The target is a bacterial cytotoxin.

Target sequence: MRVARDPQFIREFTALPKTMQERATQKLALFLENPRHPSLRVKKMEGRGNVWEARITRDYRFTFEIIGDLCKLRRIGTHDILKRP

Starting minibinder: MSKKKKKKLFLGALIFYFIVMSPGEKVDVKELKEIWNEFFGEDFEEEDEEEVTIEEMQEYMKTPQMQKALKKLDKKMQQ

Every structure and every effect on binding described here comes from computational prediction, with nothing measured.

Trial 1 looks at I15W/I19L, and the predicted call is reduced binding. Both positions lie in the binder's first helix. I15 rests on target T25 and A29, whereas the larger tryptophan leaves T25 and reaches target V3, L28, A29 and L32. L19 keeps the contacts with target F9, F13 and L28 but loses a backbone hydrogen bond to target R5. Touching more residues need not mean fitting better. The starting design remains the template, the best design so far, on which the next trial is built.

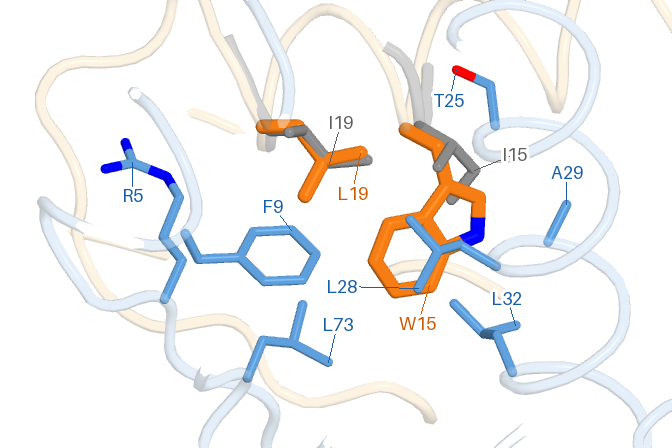
I15W and I19L near target R5, F9, T25, L28, A29 and L32, with old side chains gray, new ones orange and target residues blue. Only one of the repeated predictions is pictured each time, with dashes for its possible hydrogen bonds; a bond that most other predictions lack is treated as absent in the text.

In trial 2, the I15H/V29I/L32K variant is predicted to be a much weaker binder than the template. It has no reliable placement on the target, so its contacts cannot be read. Binder I15 and V29 had met largely nonpolar surface, and binder L32 had grazed target L32. Bringing polar histidine and charged lysine there is a plausible cause.

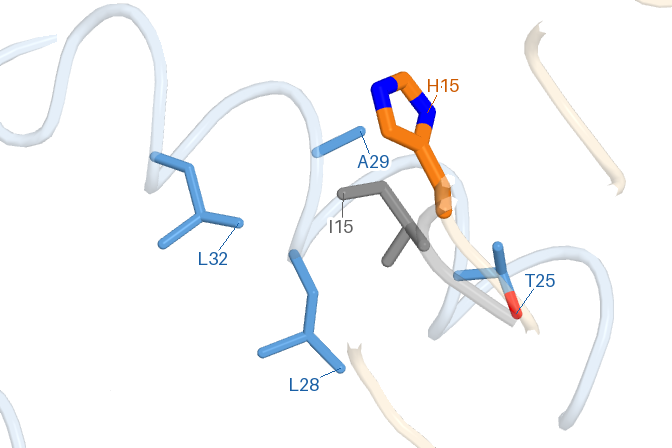
I15H with target T25, L28, A29 and L32.

The binder with L11A/D48N, trial 3, is a stronger predicted hit and becomes the template. Shortening L11 in the first helix removes its contact with target A29, and loop position 48 makes no lasting contact before or after. Elsewhere, binder K33 now meets target E33 and binder E46 meets target H37. The gain may be indirect, since neither new side chain holds the target.

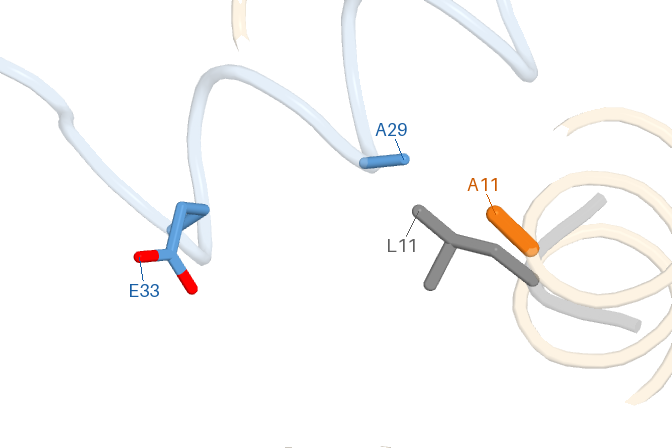
L11A with target A29 and E33.

Predicted binding is impaired in trial 4, K33N/F44H. Binder K33, in the second helix, and F44, in the following loop, both lie against target E33, and neither replacement keeps that contact. Asparagine lacks lysine's reach and positive charge, and histidine is smaller and more polar than phenylalanine, so either could be responsible.

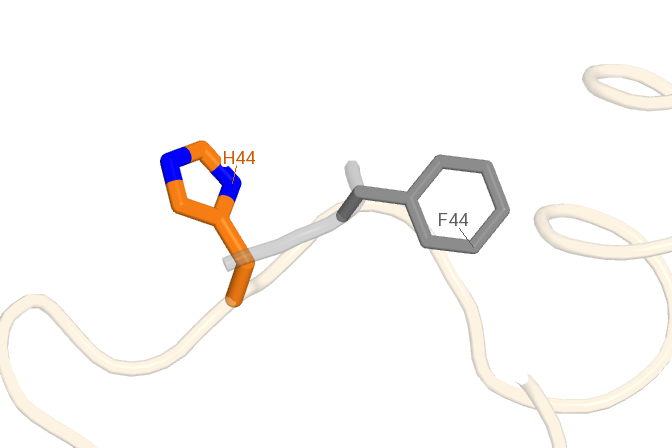
F44H, with the old binder laid onto the new pose and no target residue close enough to be drawn.

For the binder carrying K8R/I15L/V20I in trial 5, the predicted association is strongly disfavored. Locally these first-helix changes look mild: R8 hydrogen-bonds to target Q26, which lysine only touched, and L15 adds target L28. However, I20 keeps target F13 while losing T14, and binder I19 loses target F9. The helix may be sensitive to side-chain shape, though the contacts hardly account for so large a drop.

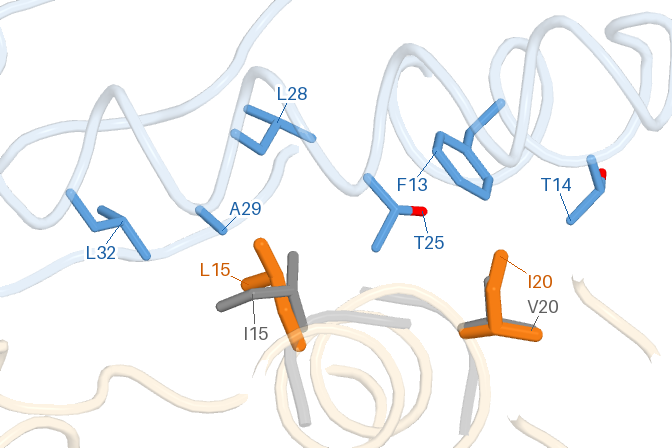
I15L and V20I with target F13, T14, T25, L28, A29 and L32.

Trial 6 tests I15V/E46K, which is predicted to reduce binding. Valine still touches target T25 and A29, with one carbon fewer. In the binder's loop, E46 had hydrogen-bonded to target N34 and rested on H37, and lysine does neither. That loss is the more visible explanation, but the two replacements are not separated.

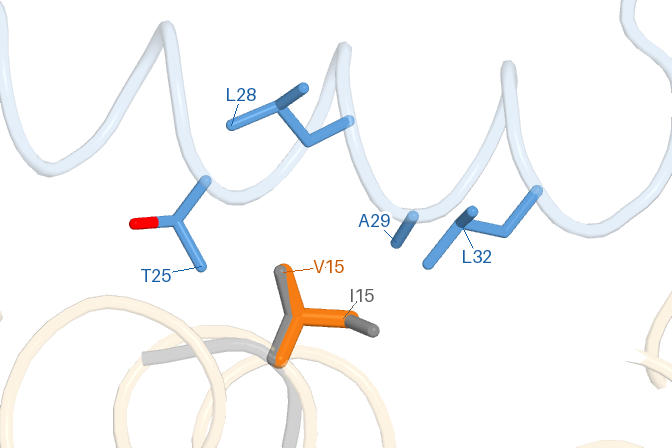
I15V with target T25, L28, A29 and L32.

The S22G/G24A/E46R variant of trial 7 is a weaker predicted binder than the template. Binder positions 22 and 24, in the loop after the first helix, both make backbone hydrogen bonds to target R5 in this variant. R46 trades target N34 and H37 for contact with L30 and a salt bridge to E33. Both basic replacements at 46 lose the glutamate's partners, and a new salt bridge evidently guarantees no gain.

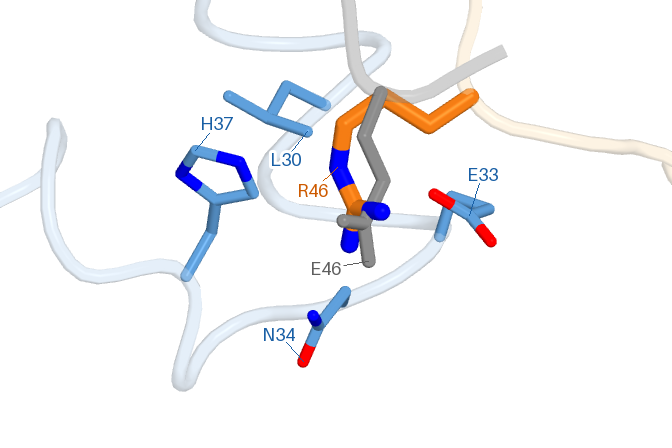
E46R with target L30, E33, N34 and H37.

With F44E/I54P, trial 8 gives a weaker predicted hit. E44 loses target E33, whose charge would be expected to repel it. At the start of the binder's third helix, I54 had touched target Q21 and E22 and made a backbone hydrogen bond to E22. Proline has no amide hydrogen to donate, loses that bond, and sits against target K18 and T19 instead.

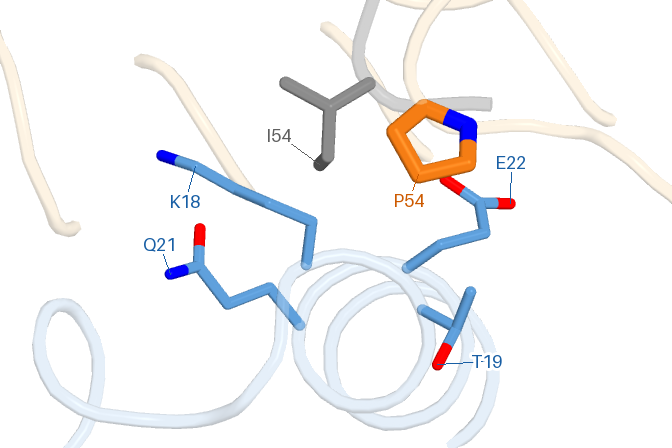
I54P with target K18, T19, Q21 and E22.

In trial 9, S22G/K26E leaves predicted binding essentially unchanged. G22 retains the backbone bond to target R5. On the binder's short strand, K26 sat beside the like charge of target R2, and glutamate turns this into a salt bridge. Exposed ion pairs compete with water, which may limit the benefit, or the glycine may offset it. The template is kept.

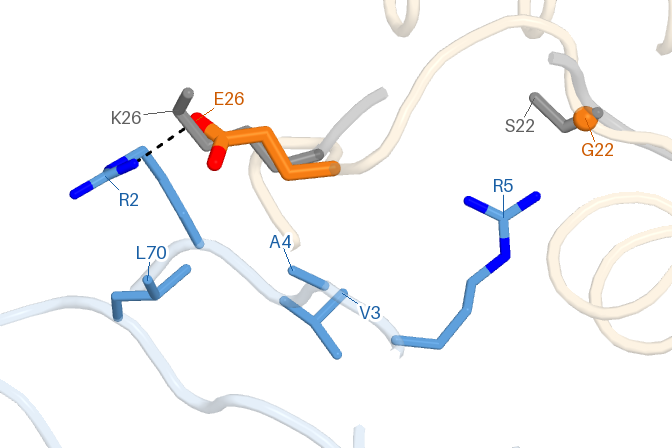
K26E and S22G with target R2, V3, A4, R5 and L70.

For G12L/F16Y/K26T in trial 10, the predicted association is favored, and this variant becomes the template. In the first helix, G12 only grazed target T25 and Q26, whereas leucine settles against both and is also a better helix former. Y16 keeps the aromatic contact with target F13. T26 stays on target A4, removes the positive charge beside R2, and has a branched shape that suits strands. Any of the three may contribute.

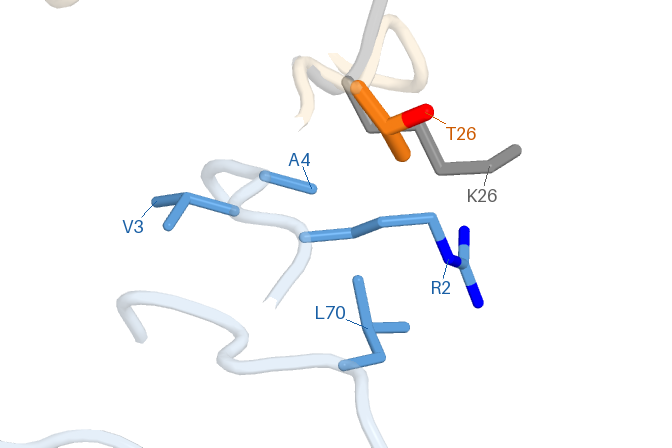
K26T with target R2, V3, A4 and L70.

Trial 11 examines K8D/I15P/K33F, and the predicted call is sharply reduced binding. D8 loses target Q26. P15 keeps only target A29, giving up T25 and L28, and proline probably distorts the first helix. F33 touches target L32 and E33 but cannot make the lysine's hydrogen bond to the E33 backbone.

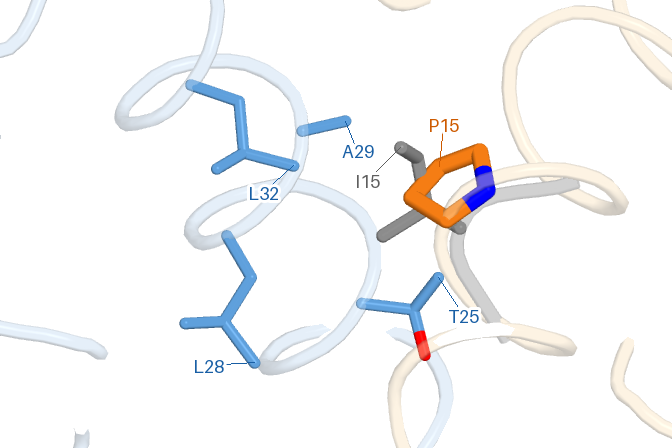
I15P with target T25, L28, A29 and L32.

Set against the template, the D43Y/F44V variant of trial 12 is predicted to bind more weakly. Y43 removes a negative charge near target E33 but makes only glancing contact. Binder F44 had spread across target A29, L30 and E33, while valine merely brushes E33. As with histidine and glutamate, losing the large nonpolar ring seems costly.

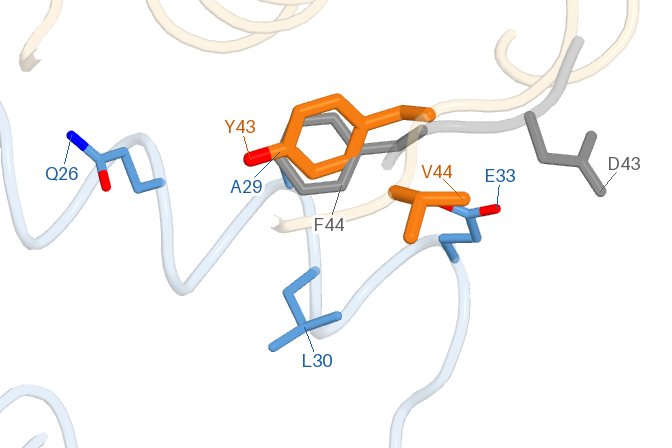
D43Y and F44V with target Q26, A29, L30 and E33.

The binder with E25R/I54T, trial 13, is a weaker predicted hit. Strand position 25 keeps its backbone bond to target R5, though it now places one arginine near another. T54 retains the backbone bond to target E22 but loses the side-chain contacts with Q21 and E22, suggesting that the hydrogen bond is only part of what isoleucine supplies.

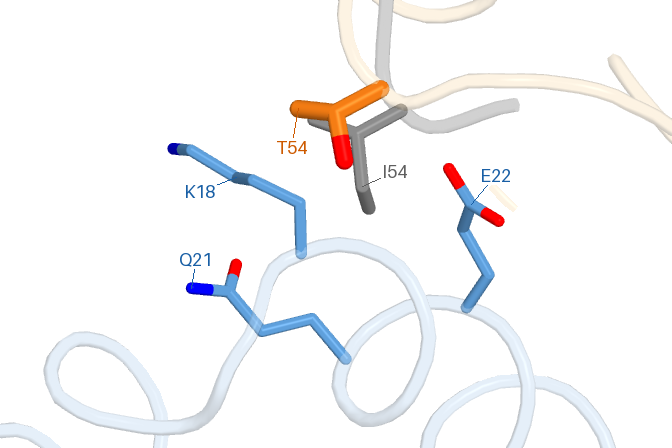
I54T with target K18, Q21 and E22.

Predicted binding is about unchanged with V27I/D28E in trial 14. Binder I27 pairs backbone to backbone with target V3, just as valine did, and the longer E28 makes firmer contact with target R2. This strand seems to tolerate conservative changes, perhaps because its pairing relies on the main chain. Neither replacement is carried forward.

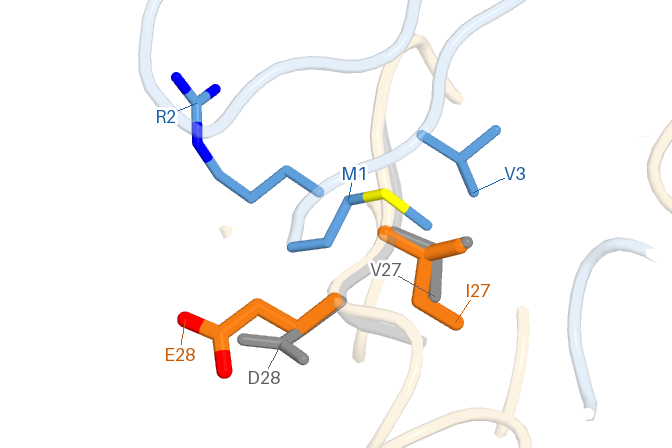
V27I and D28E with target M1, R2 and V3.

For the binder carrying L32I/N37R in trial 15, the predicted association is favored, making it the new template. Both positions are in the second helix. I32 only grazes target L32, as leucine did, and position 37 has no lasting contact either way. Binder I19 and V20 regain target F9 and T14, but they also did so in trial 14 without benefit. The contacts do not explain this gain.

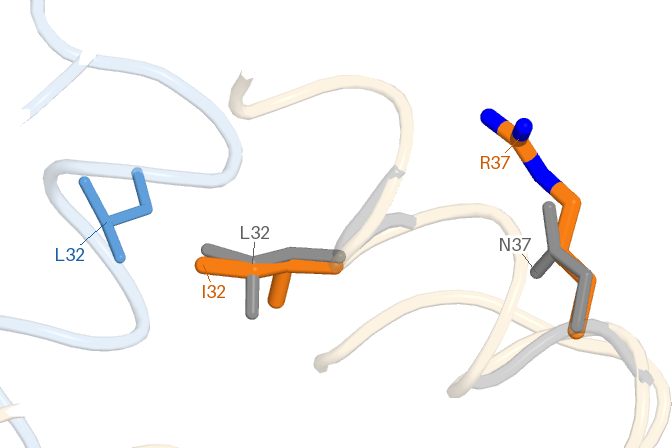
L32I and N37R with target L32.

Trial 16 tries G24A/I54L, which is predicted to reduce binding. Both positions keep their backbone bonds, to target R5 and E22 respectively, but L54 exchanges target Q21 for K18. Leucine's different branching may fit less well, or the loop may prefer glycine's flexibility, since G24A also appeared in the weaker variant of trial 7.

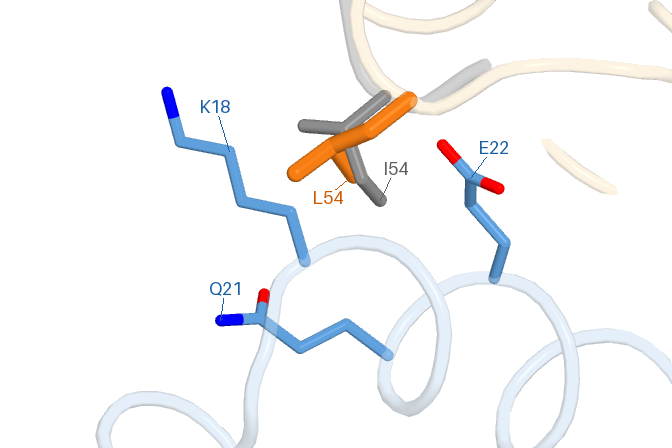
I54L with target K18, Q21 and E22.

In trial 17, the V29Y/V52H variant is a far weaker predicted binder. Binder V29, at the start of the second helix, nestles among target M1, V3 and L32. Tyrosine keeps the backbone bond to M1 and the contact with L32, and it hydrogen-bonds to target E33, but it gives up the side-chain contacts with M1 and V3. H52, in a loop, only brushes the target, as valine did. A poor fit of the large ring is the likelier cause.

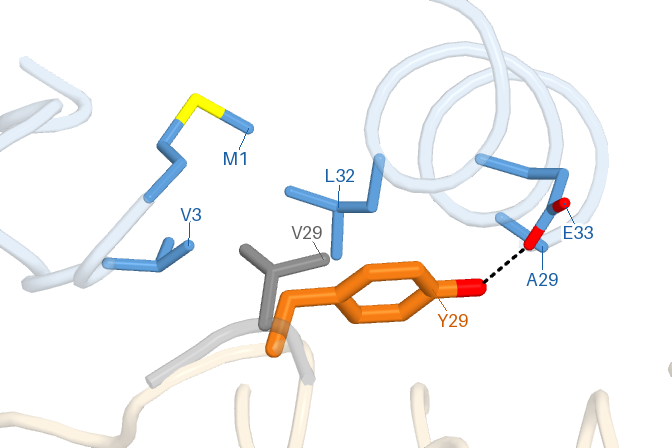
V29Y with target M1, V3, A29, L32 and E33.

The best design is the template from trial 15, carrying L11A/G12L/F16Y/K26T/L32I/N37R/D48N. Its interface is modelled with confidence, and its predicted binding is far better than the starting design's.

Final minibinder: MSKKKKKKLFALALIYYFIVMSPGETVDVKEIKEIWREFFGEDFEEENEEEVTIEEMQEYMKTPQMQKALKKLDKKMQQ

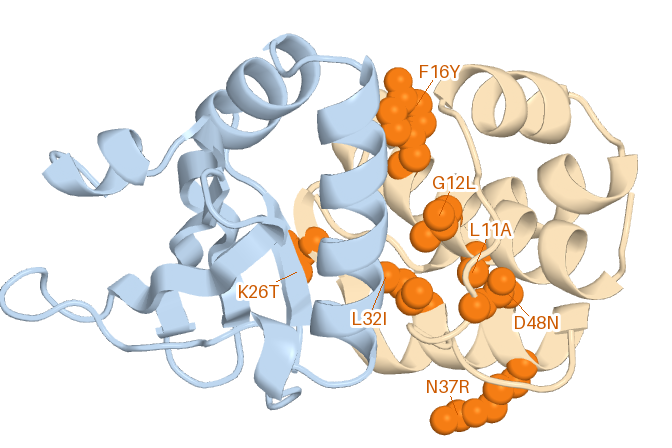
The final complex, with the target pale blue, the binder pale orange and side chains that differ from the start as orange spheres.

Since every trial combines replacements, preferences at single positions are inferences. The predictions favor a first helix with a closely fitted nonpolar face: binder L12 and I15 against target T25, Q26 and A29, an aromatic residue at 16 against target F13, F18 against target V3 and R5, and I19 and V20 over the patch formed by target F9, F13, T14 and L28. Backbone hydrogen bonds continue the interface, from binder positions 18, 19, 22 and 24 to target R5, and from 27 and 29 to target V3 and M1.

Around this core, the predictions favor keeping a compact valine at binder position 29, lysine at 33 beside target E33, phenylalanine at 44 over target A29 and L30, glutamate at 46 near target H37, and isoleucine at 54 against target Q21 and E22. Threonine suits 26, and alanine suffices at 11. They disfavor variants that replace I15, even conservatively, put proline at 15 or 54, enlarge 29, shrink 44 or make 46 positive. In these models, an added salt bridge or hydrogen bond does not make up for losing well-fitted contacts.